# Reshaping a nanobody against an excisionase family protein

The target was an excisionase family DNA binding protein from Haloactinospora alba. Its binding site combined nonpolar and acidic side chains on helices with exposed backbone in the neighbouring loops.

Target sequence: MSIPHSWPAPLLRPGDVAEVFGVTTSTVNVWVREGRLSPVVVTPGGHRRFLPDDVHTLLAAIHHQDGGGQA

Starting nanobody (VHH) sequence: QVQLQESGGGLVQPGGSLRLSCAASGSISHRKSQGWYRQPPGKQREWVATIIRRGYVFYADSVKGRFAISRDNAKNTVYLQMNDLKPEDTAVYYCNAIRGGRHSWGQGTQVTVSS

Modelled complex:
Amino acid sequence: MSIPHSWPAPLLRPGDVAEVFGVTTSTVNVWVREGRLSPVVVTPGGHRRFLPDDVHTLLAAIHHQDGGGQA
Amino acid sequence: QVQLQESGGGLVQPGGSLRLSCAASGSISHRKSQGWYRQPPGKQREWVATIIRRGYVFYADSVKGRFAISRDNAKNTVYLQMNDLKPEDTAVYYCNAIRGGRHSWGQGTQVTVSS
């Protein structure tokens, strides 16, 4: 009996997160440093991975008040 | 430069459905996120839904479970299926595409939900 995939098969890369928000990966790195977004995994090479649900939460929070554009 | 054209808007009753389409011309818009925003009367434009190249989709809480975004890459077209429409969904709907941090917008299509 195989163990079900519970994580991390549908993880987002920093570039995917940047694409969601229309920003650069540098901006995503700032958000991680500020604690606005936390990676669920950091690979041995230092590459961050993110849960789609965490990205959704941030996306909803950023867009809730400003009518849709970044900055 | 990408040109985007929305279609499919109209007048519907509460509880009804509409499907919006957003066609990209010139096939030069491709590698970035696409999405839908809306501007209700007298309010600022607000985010509705986003789809990215790897197929992940994201929705504003106000439309989650009622709206579905999809993309047909062969046709360079993004769709927004809107179900269980409410008067609060009345707005001009804009599709957008983001490339290099810059948004490109269509001219908008009116959706009016009214009895």

Residues are numbered sequentially along each chain, without an antibody numbering scheme. Every replacement was in the binder's recognition loops, CDR1 to CDR3, and each design was compared with the baseline, the best design up to that point. All structures and binding outcomes were computational estimates, and none was measured.

## S33D and I52L

In CDR1, S33 touched target E19 and hydrogen-bonded to its backbone, while I52 in CDR2 lay against target D16, E19 and V20. Predicted affinity fell when both were replaced, and no reliable bound structure emerged. Aspartate may have been repelled by the acidic E19, although leucine's different branching could also have spoiled the fit.

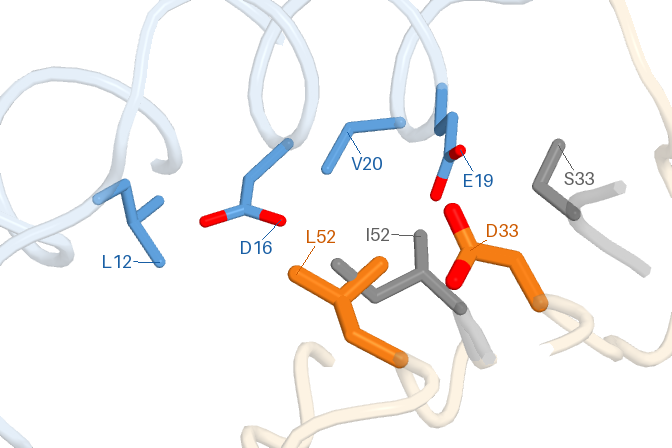
I52L and S33D, with old side chains in gray, new ones in orange, and target L12, D16, E19 and V20 in blue. Only one of the repeated predictions is pictured each time, with dashes for its possible hydrogen bonds; the description keeps to bonds found in a majority of the models.

## T50V, R54H and F58T

Within CDR2, T50 grazed target V20, R54 formed a salt bridge with target D16, and F58 rested on target V20, V55, H56 and L59. These replacements were expected to reduce affinity. The new contacts were uncertain, but mostly neutral histidine is a poor salt-bridge partner, and threonine covers much less nonpolar surface than phenylalanine.

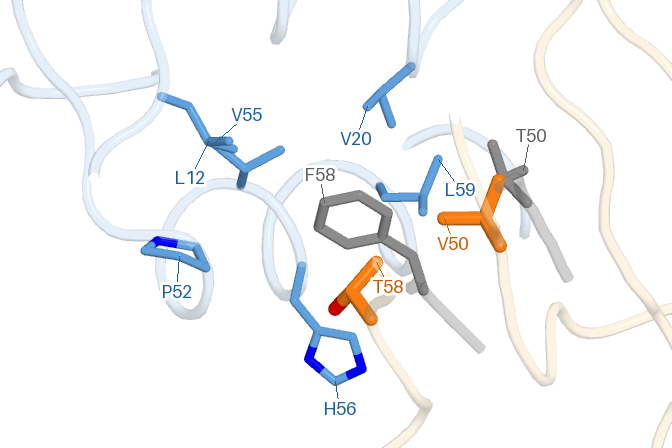
F58T and T50V beside target V20, V55, H56 and L59.

## T50S and Y59G

This design shortened T50, at the edge of target V20, and removed the side chain of CDR2 residue Y59, whose backbone hydrogen-bonded to target H56. Modelled affinity dropped, and the binder could not be placed with confidence. Glycine can make the same backbone bond, but its flexibility may have loosened the segment presenting it.

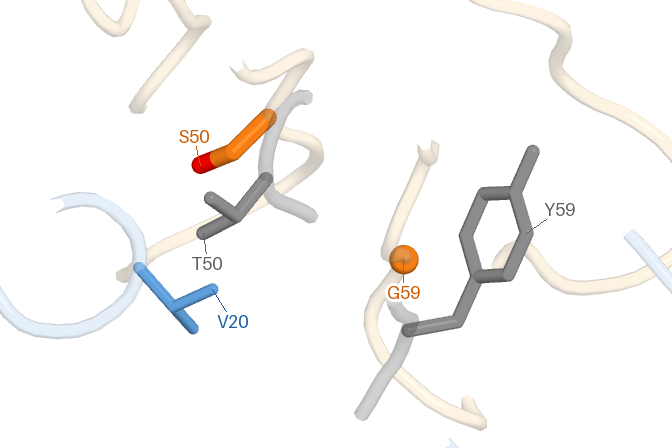
Y59G and T50S, shown with target V20.

## R53Y, F58T and G101A

The backbone of R53 in CDR2 hydrogen-bonded to target E19, F58 covered the patch around target V55 and L59, and G101 in CDR3 brushed target G22. Together the replacements lowered predicted affinity, leaving the binding geometry unresolved. The recurrence of F58T suggested that the ring mattered, though neither design isolated it.

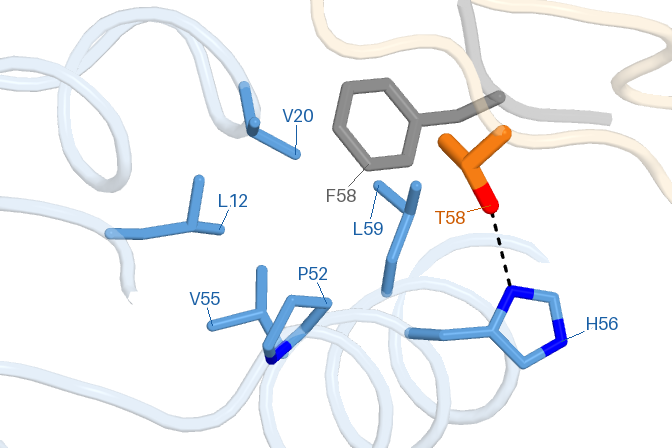
F58T facing target V20, V55, H56 and L59.

## S33G, T50I and G101S

S33 hydrogen-bonded to the backbone of target E19, while T50 and G101 made only glancing contact with target V20 and G22, respectively. Predicted affinity was about the same, so the starting design remained the baseline.

G33 bonded to target E19 through its own backbone, I50 settled against target V20 and L59, and S101 skimmed target G22 and V23. The added nonpolar contact was perhaps worth little, or was offset by the other changes.

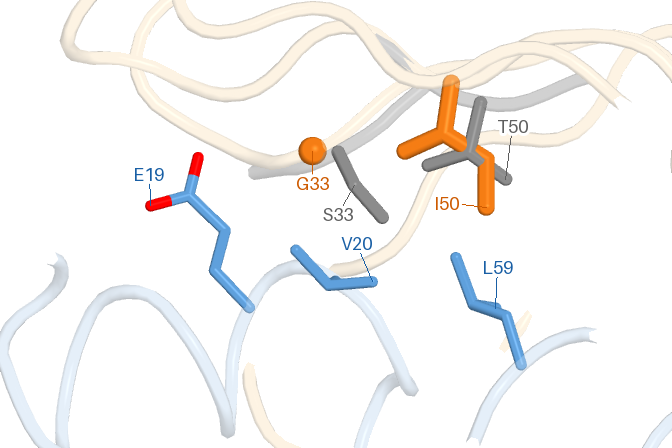
S33G and T50I with target E19, V20 and L59.

## R54K and Y59R

R54 paired with target D16 while lying close to the positively charged target R13, and Y59 made its backbone bond to target H56. Computed affinity declined, with no dependable model of the complex. Lysine kept the charge but may have lacked arginine's reach and hydrogen-bonding geometry; losing the ring at position 59 could equally have been responsible.

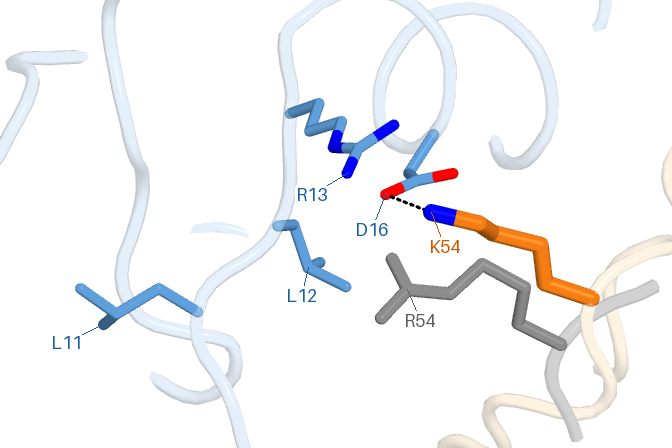
R54K near target L11, L12, R13 and D16.

## S33A, V57A and I98L

S33 bonded to the backbone of target E19, V57 in CDR2 had no consistent target partner, and I98 in CDR3 leaned on target G22. Predicted affinity rose, and all three replacements entered the baseline.

A33 still touched target E19 without the hydrogen bond, A57 remained without a steady contact, and L98 reached target F21 as well as G22. Leucine's shape plausibly suited this nonpolar surface, but its contribution could not be separated from those of the alanines.

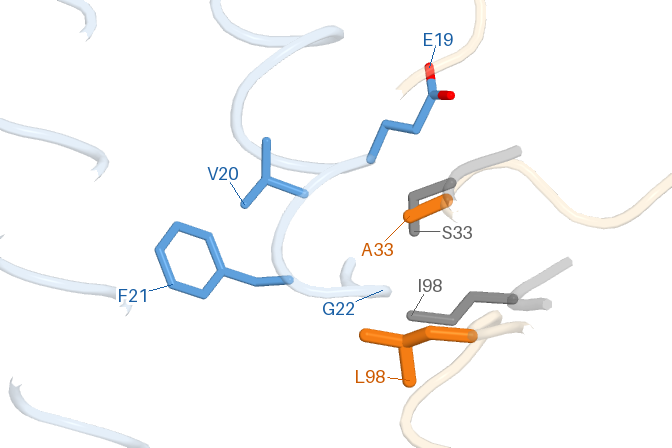
I98L and S33A alongside target E19, V20, F21 and G22.

## T50G and Y59N

In the new baseline, T50 just reached target L59, and binder Y59 kept its backbone bond to target H56. Predicted affinity fell sharply, and no convincing bound arrangement was found. Those modest contacts did not explain so large a loss. Glycine and asparagine both favor β-strands less than the residues they replaced, so the binder's local structure may have suffered.

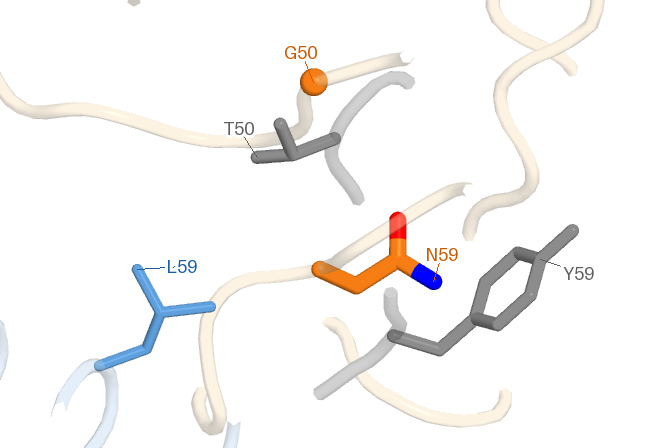
Y59N and T50G, shown with target L59.

## R54K and Y56M

R54 supplied the salt bridge to target D16, while Y56 in CDR2 lay on target P10 and L12 and hydrogen-bonded to the backbone of L11. The pair of replacements was expected to reduce affinity. Although the interface could not be modelled reliably, flexible methionine may have been a poor substitute for a flat ring. R54K had also now appeared in two setbacks.

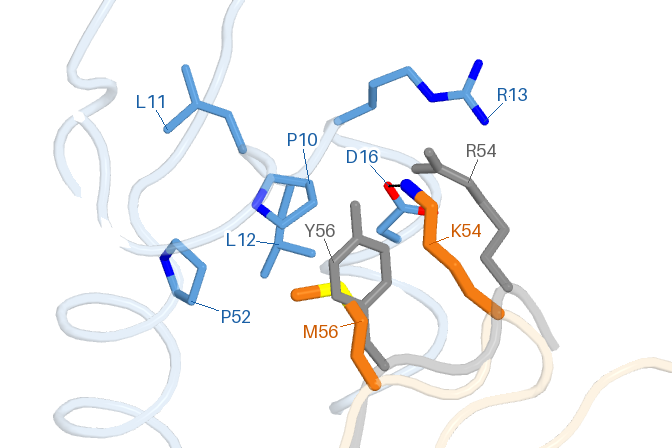
Y56M and R54K by target P10, L11, L12, R13 and D16.

## Y56R and G100E

Y56 sat against the target loop from P10 to L12, and G100 in CDR3 shared a backbone-to-backbone hydrogen bond with target G22. The result was a fall in predicted affinity.

R56 touched target L12 and P52 but lost P10 and the bond to L11, whereas E100 preserved the bond to target G22. A charged side chain probably suited the nonpolar patch around position 56 poorly, though the glutamate may have carried its own cost.

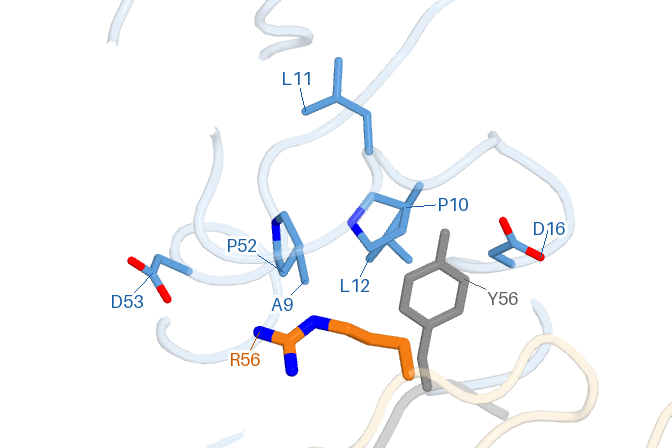
Y56R among target P10, L11, L12, P52 and D53.

## F58M and L98P

F58 spanned target L12, V20, P52, V55, H56 and L59, and L98 met target F21 and G22. Modelled affinity decreased, and the binder's placement became uncertain. Methionine is nonpolar but may not have filled the ring's space, while proline could have distorted the base of CDR3.

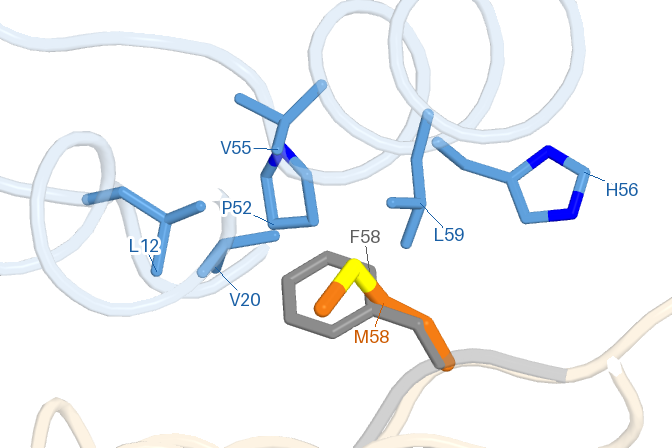
F58M, with the variant overlaid on the earlier design's pose, near target L12, V20, P52, V55, H56 and L59.

## Y56F and G100M

Y56 combined ring contacts at target P10 and L12 with a hydrogen bond to L11, while G100 held target G22 through backbone alone. This design was expected to enhance affinity and became the baseline.

Without the hydroxyl, F56 nestled against target P10, L11, L12 and P52. M100 retained the backbone bond and added contact with target T24. Burying a hydroxyl costs its interactions with water, so a plain ring may have suited this patch better, although either replacement could have supplied the gain.

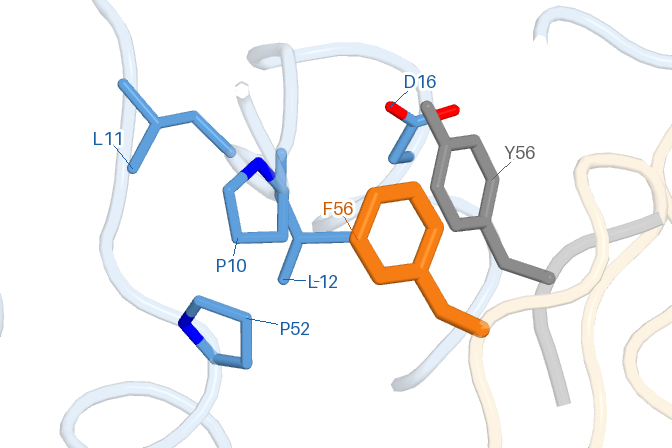
Y56F against target P10, L11, L12 and P52.

## K32S and M100L

K32 in CDR1 had only a marginal contact with target E19, and M100 touched target T24 while bonding to G22. Predicted affinity increased, and both replacements were carried forward.

S32 stayed at the fringe of target E19, and L100 kept the backbone bond but lost target T24. Binder A33 also lost its contact with target E19. These contacts did not account for the improvement.

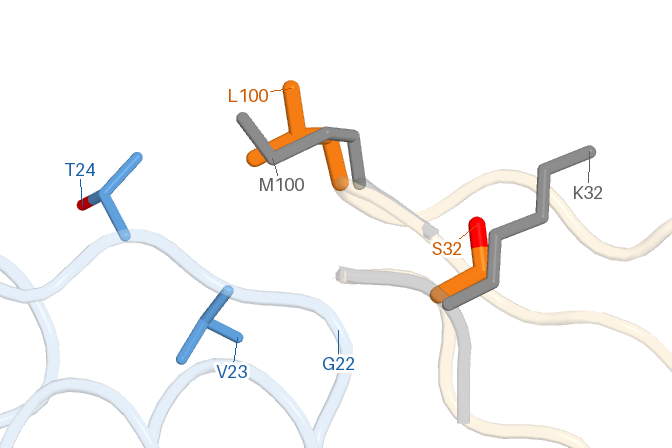
M100L and K32S, shown with target G22, V23 and T24.

## S32R and A33L

S32 scarcely reached target E19, and its neighbour A33 rested on target V20. Enlarging both lowered predicted affinity.

R32 and binder R53 each gained a salt bridge to target E19, and binder Q34 bonded to that residue's backbone, but L33 had no stable target contact. Leucine may have been too bulky for alanine's place. The new salt bridges did not rescue the design, perhaps because charged groups give up favorable hydration when they pair.

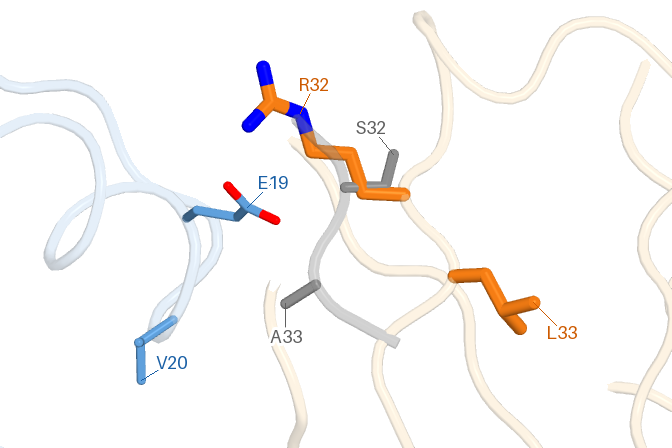
S32R and A33L next to target E19 and V20.

## F56Y and L98V

F56 contacted target P10, L11, L12 and P52, while L98 covered target F21 and G22. A large drop in predicted affinity followed these replacements.

Y56 hydrogen-bonded to the backbone of target P10 and L11, but the shorter V98 no longer reached target F21. Elsewhere, binder A33 regained target E19 and binder F58 lost target P52. The result suggested that nonpolar fit outweighed extra hydrogen bonds here, without showing which replacement cost more.

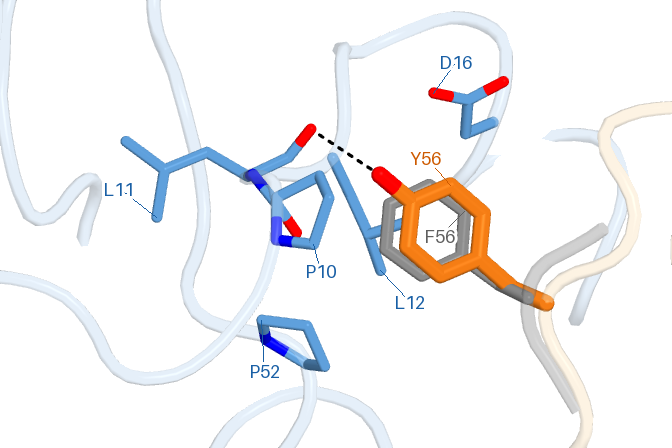
F56Y beside target P10, L11, L12 and P52.

## R31N and F56W

R31 in CDR1 lightly brushed target E19, and F56 occupied the patch formed by target P10, L11, L12 and P52. Computed affinity went down. Both new residues kept their predecessors' partners, so the contacts offered no explanation. Tryptophan's bulk or the loss of a positive charge near E19 might have contributed.

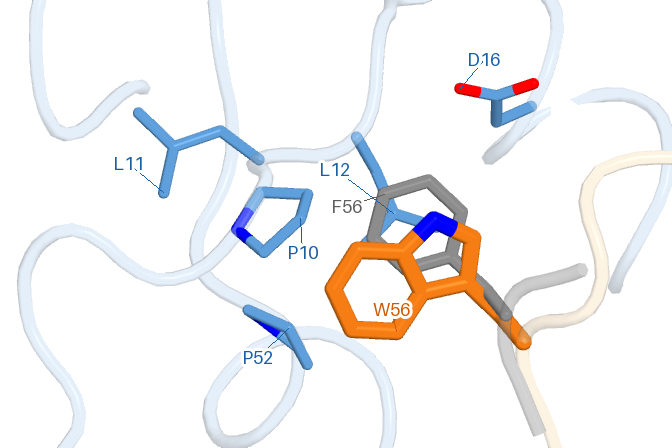
F56W with target P10, L11, L12 and P52.

## I52R, F58V and R99S

I52 lay across target D16, E19 and V20, F58 bridged target V20 and the helix from P52 to L59, and R99 in CDR3 grazed target G22. The combination was expected to reduce affinity greatly, and it yielded no trustworthy bound structure. Valine probably left much of the ring's patch uncovered, and arginine may have fitted poorly at position 52 despite the nearby acids.

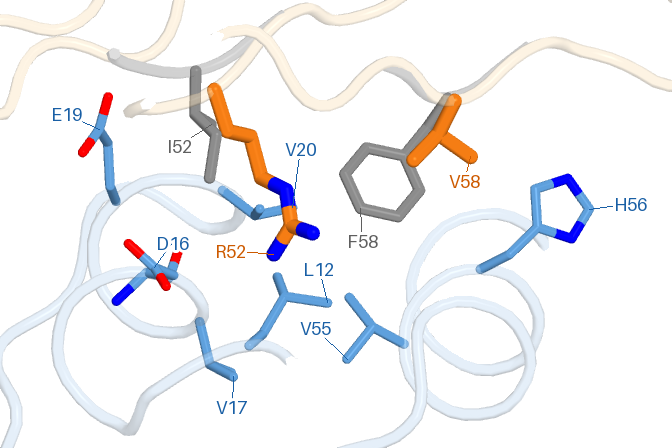
F58V and I52R, with the variant superimposed on the earlier design's pose, near target D16, E19, V20, V55 and H56.

## The design carrying K32S, S33A, Y56F, V57A, I98L and G100L

The best design overall was the baseline established by K32S and M100L. Its predicted affinity was far higher than that of the starting nanobody, and its interface was modelled with moderate confidence.

Final sequence: QVQLQESGGGLVQPGGSLRLSCAASGSISHRSAQGWYRQPPGKQREWVATIIRRGFAFYADSVKGRFAISRDNAKNTVYLQMNDLKPEDTAVYYCNALRLGRHSWGQGTQVTVSS

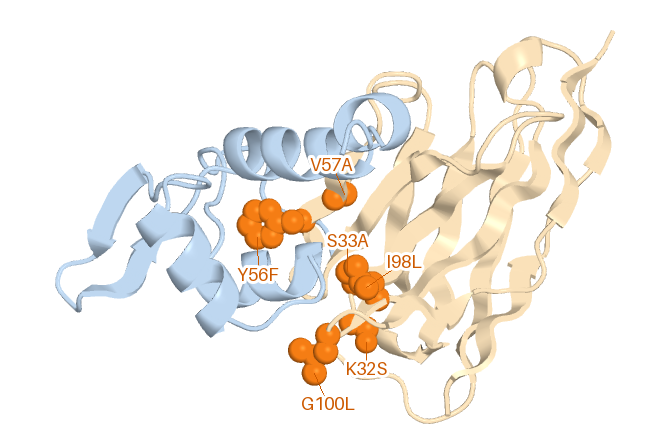
The whole final complex, with the target in pale blue, the binder in pale orange and side chains that differ from the start as orange spheres.

## What the predictions favored

The predictions favored a largely nonpolar interface centred on CDR2, with F56 against target P10 to L12 and P52, and F58 across target V20 and the P52 to L59 helix. Alongside them, binder I52 covered target D16, E19 and V20, and R54 paired with target D16. In CDR3, leucine was favored at position 98, where it reached target F21.

Backbone hydrogen bonds linked binder R53 to target E19, Y59 to target H56, and L100 and G101 to target G22. Small residues were favored at binder positions 32 and 33. Framework Y37 and W47 both met target H63, but neither was varied.

The predictions argued against removing the ring at binder position 58, replacing I52, R54 or Y59, shrinking T50, putting acid or bulk at 33, and using a charged, flexible or larger residue at 56. Because replacements always came in groups, each of these preferences remained an inference. Overall, well-fitted nonpolar side chains appeared to do more for predicted affinity than added hydrogen bonds or salt bridges.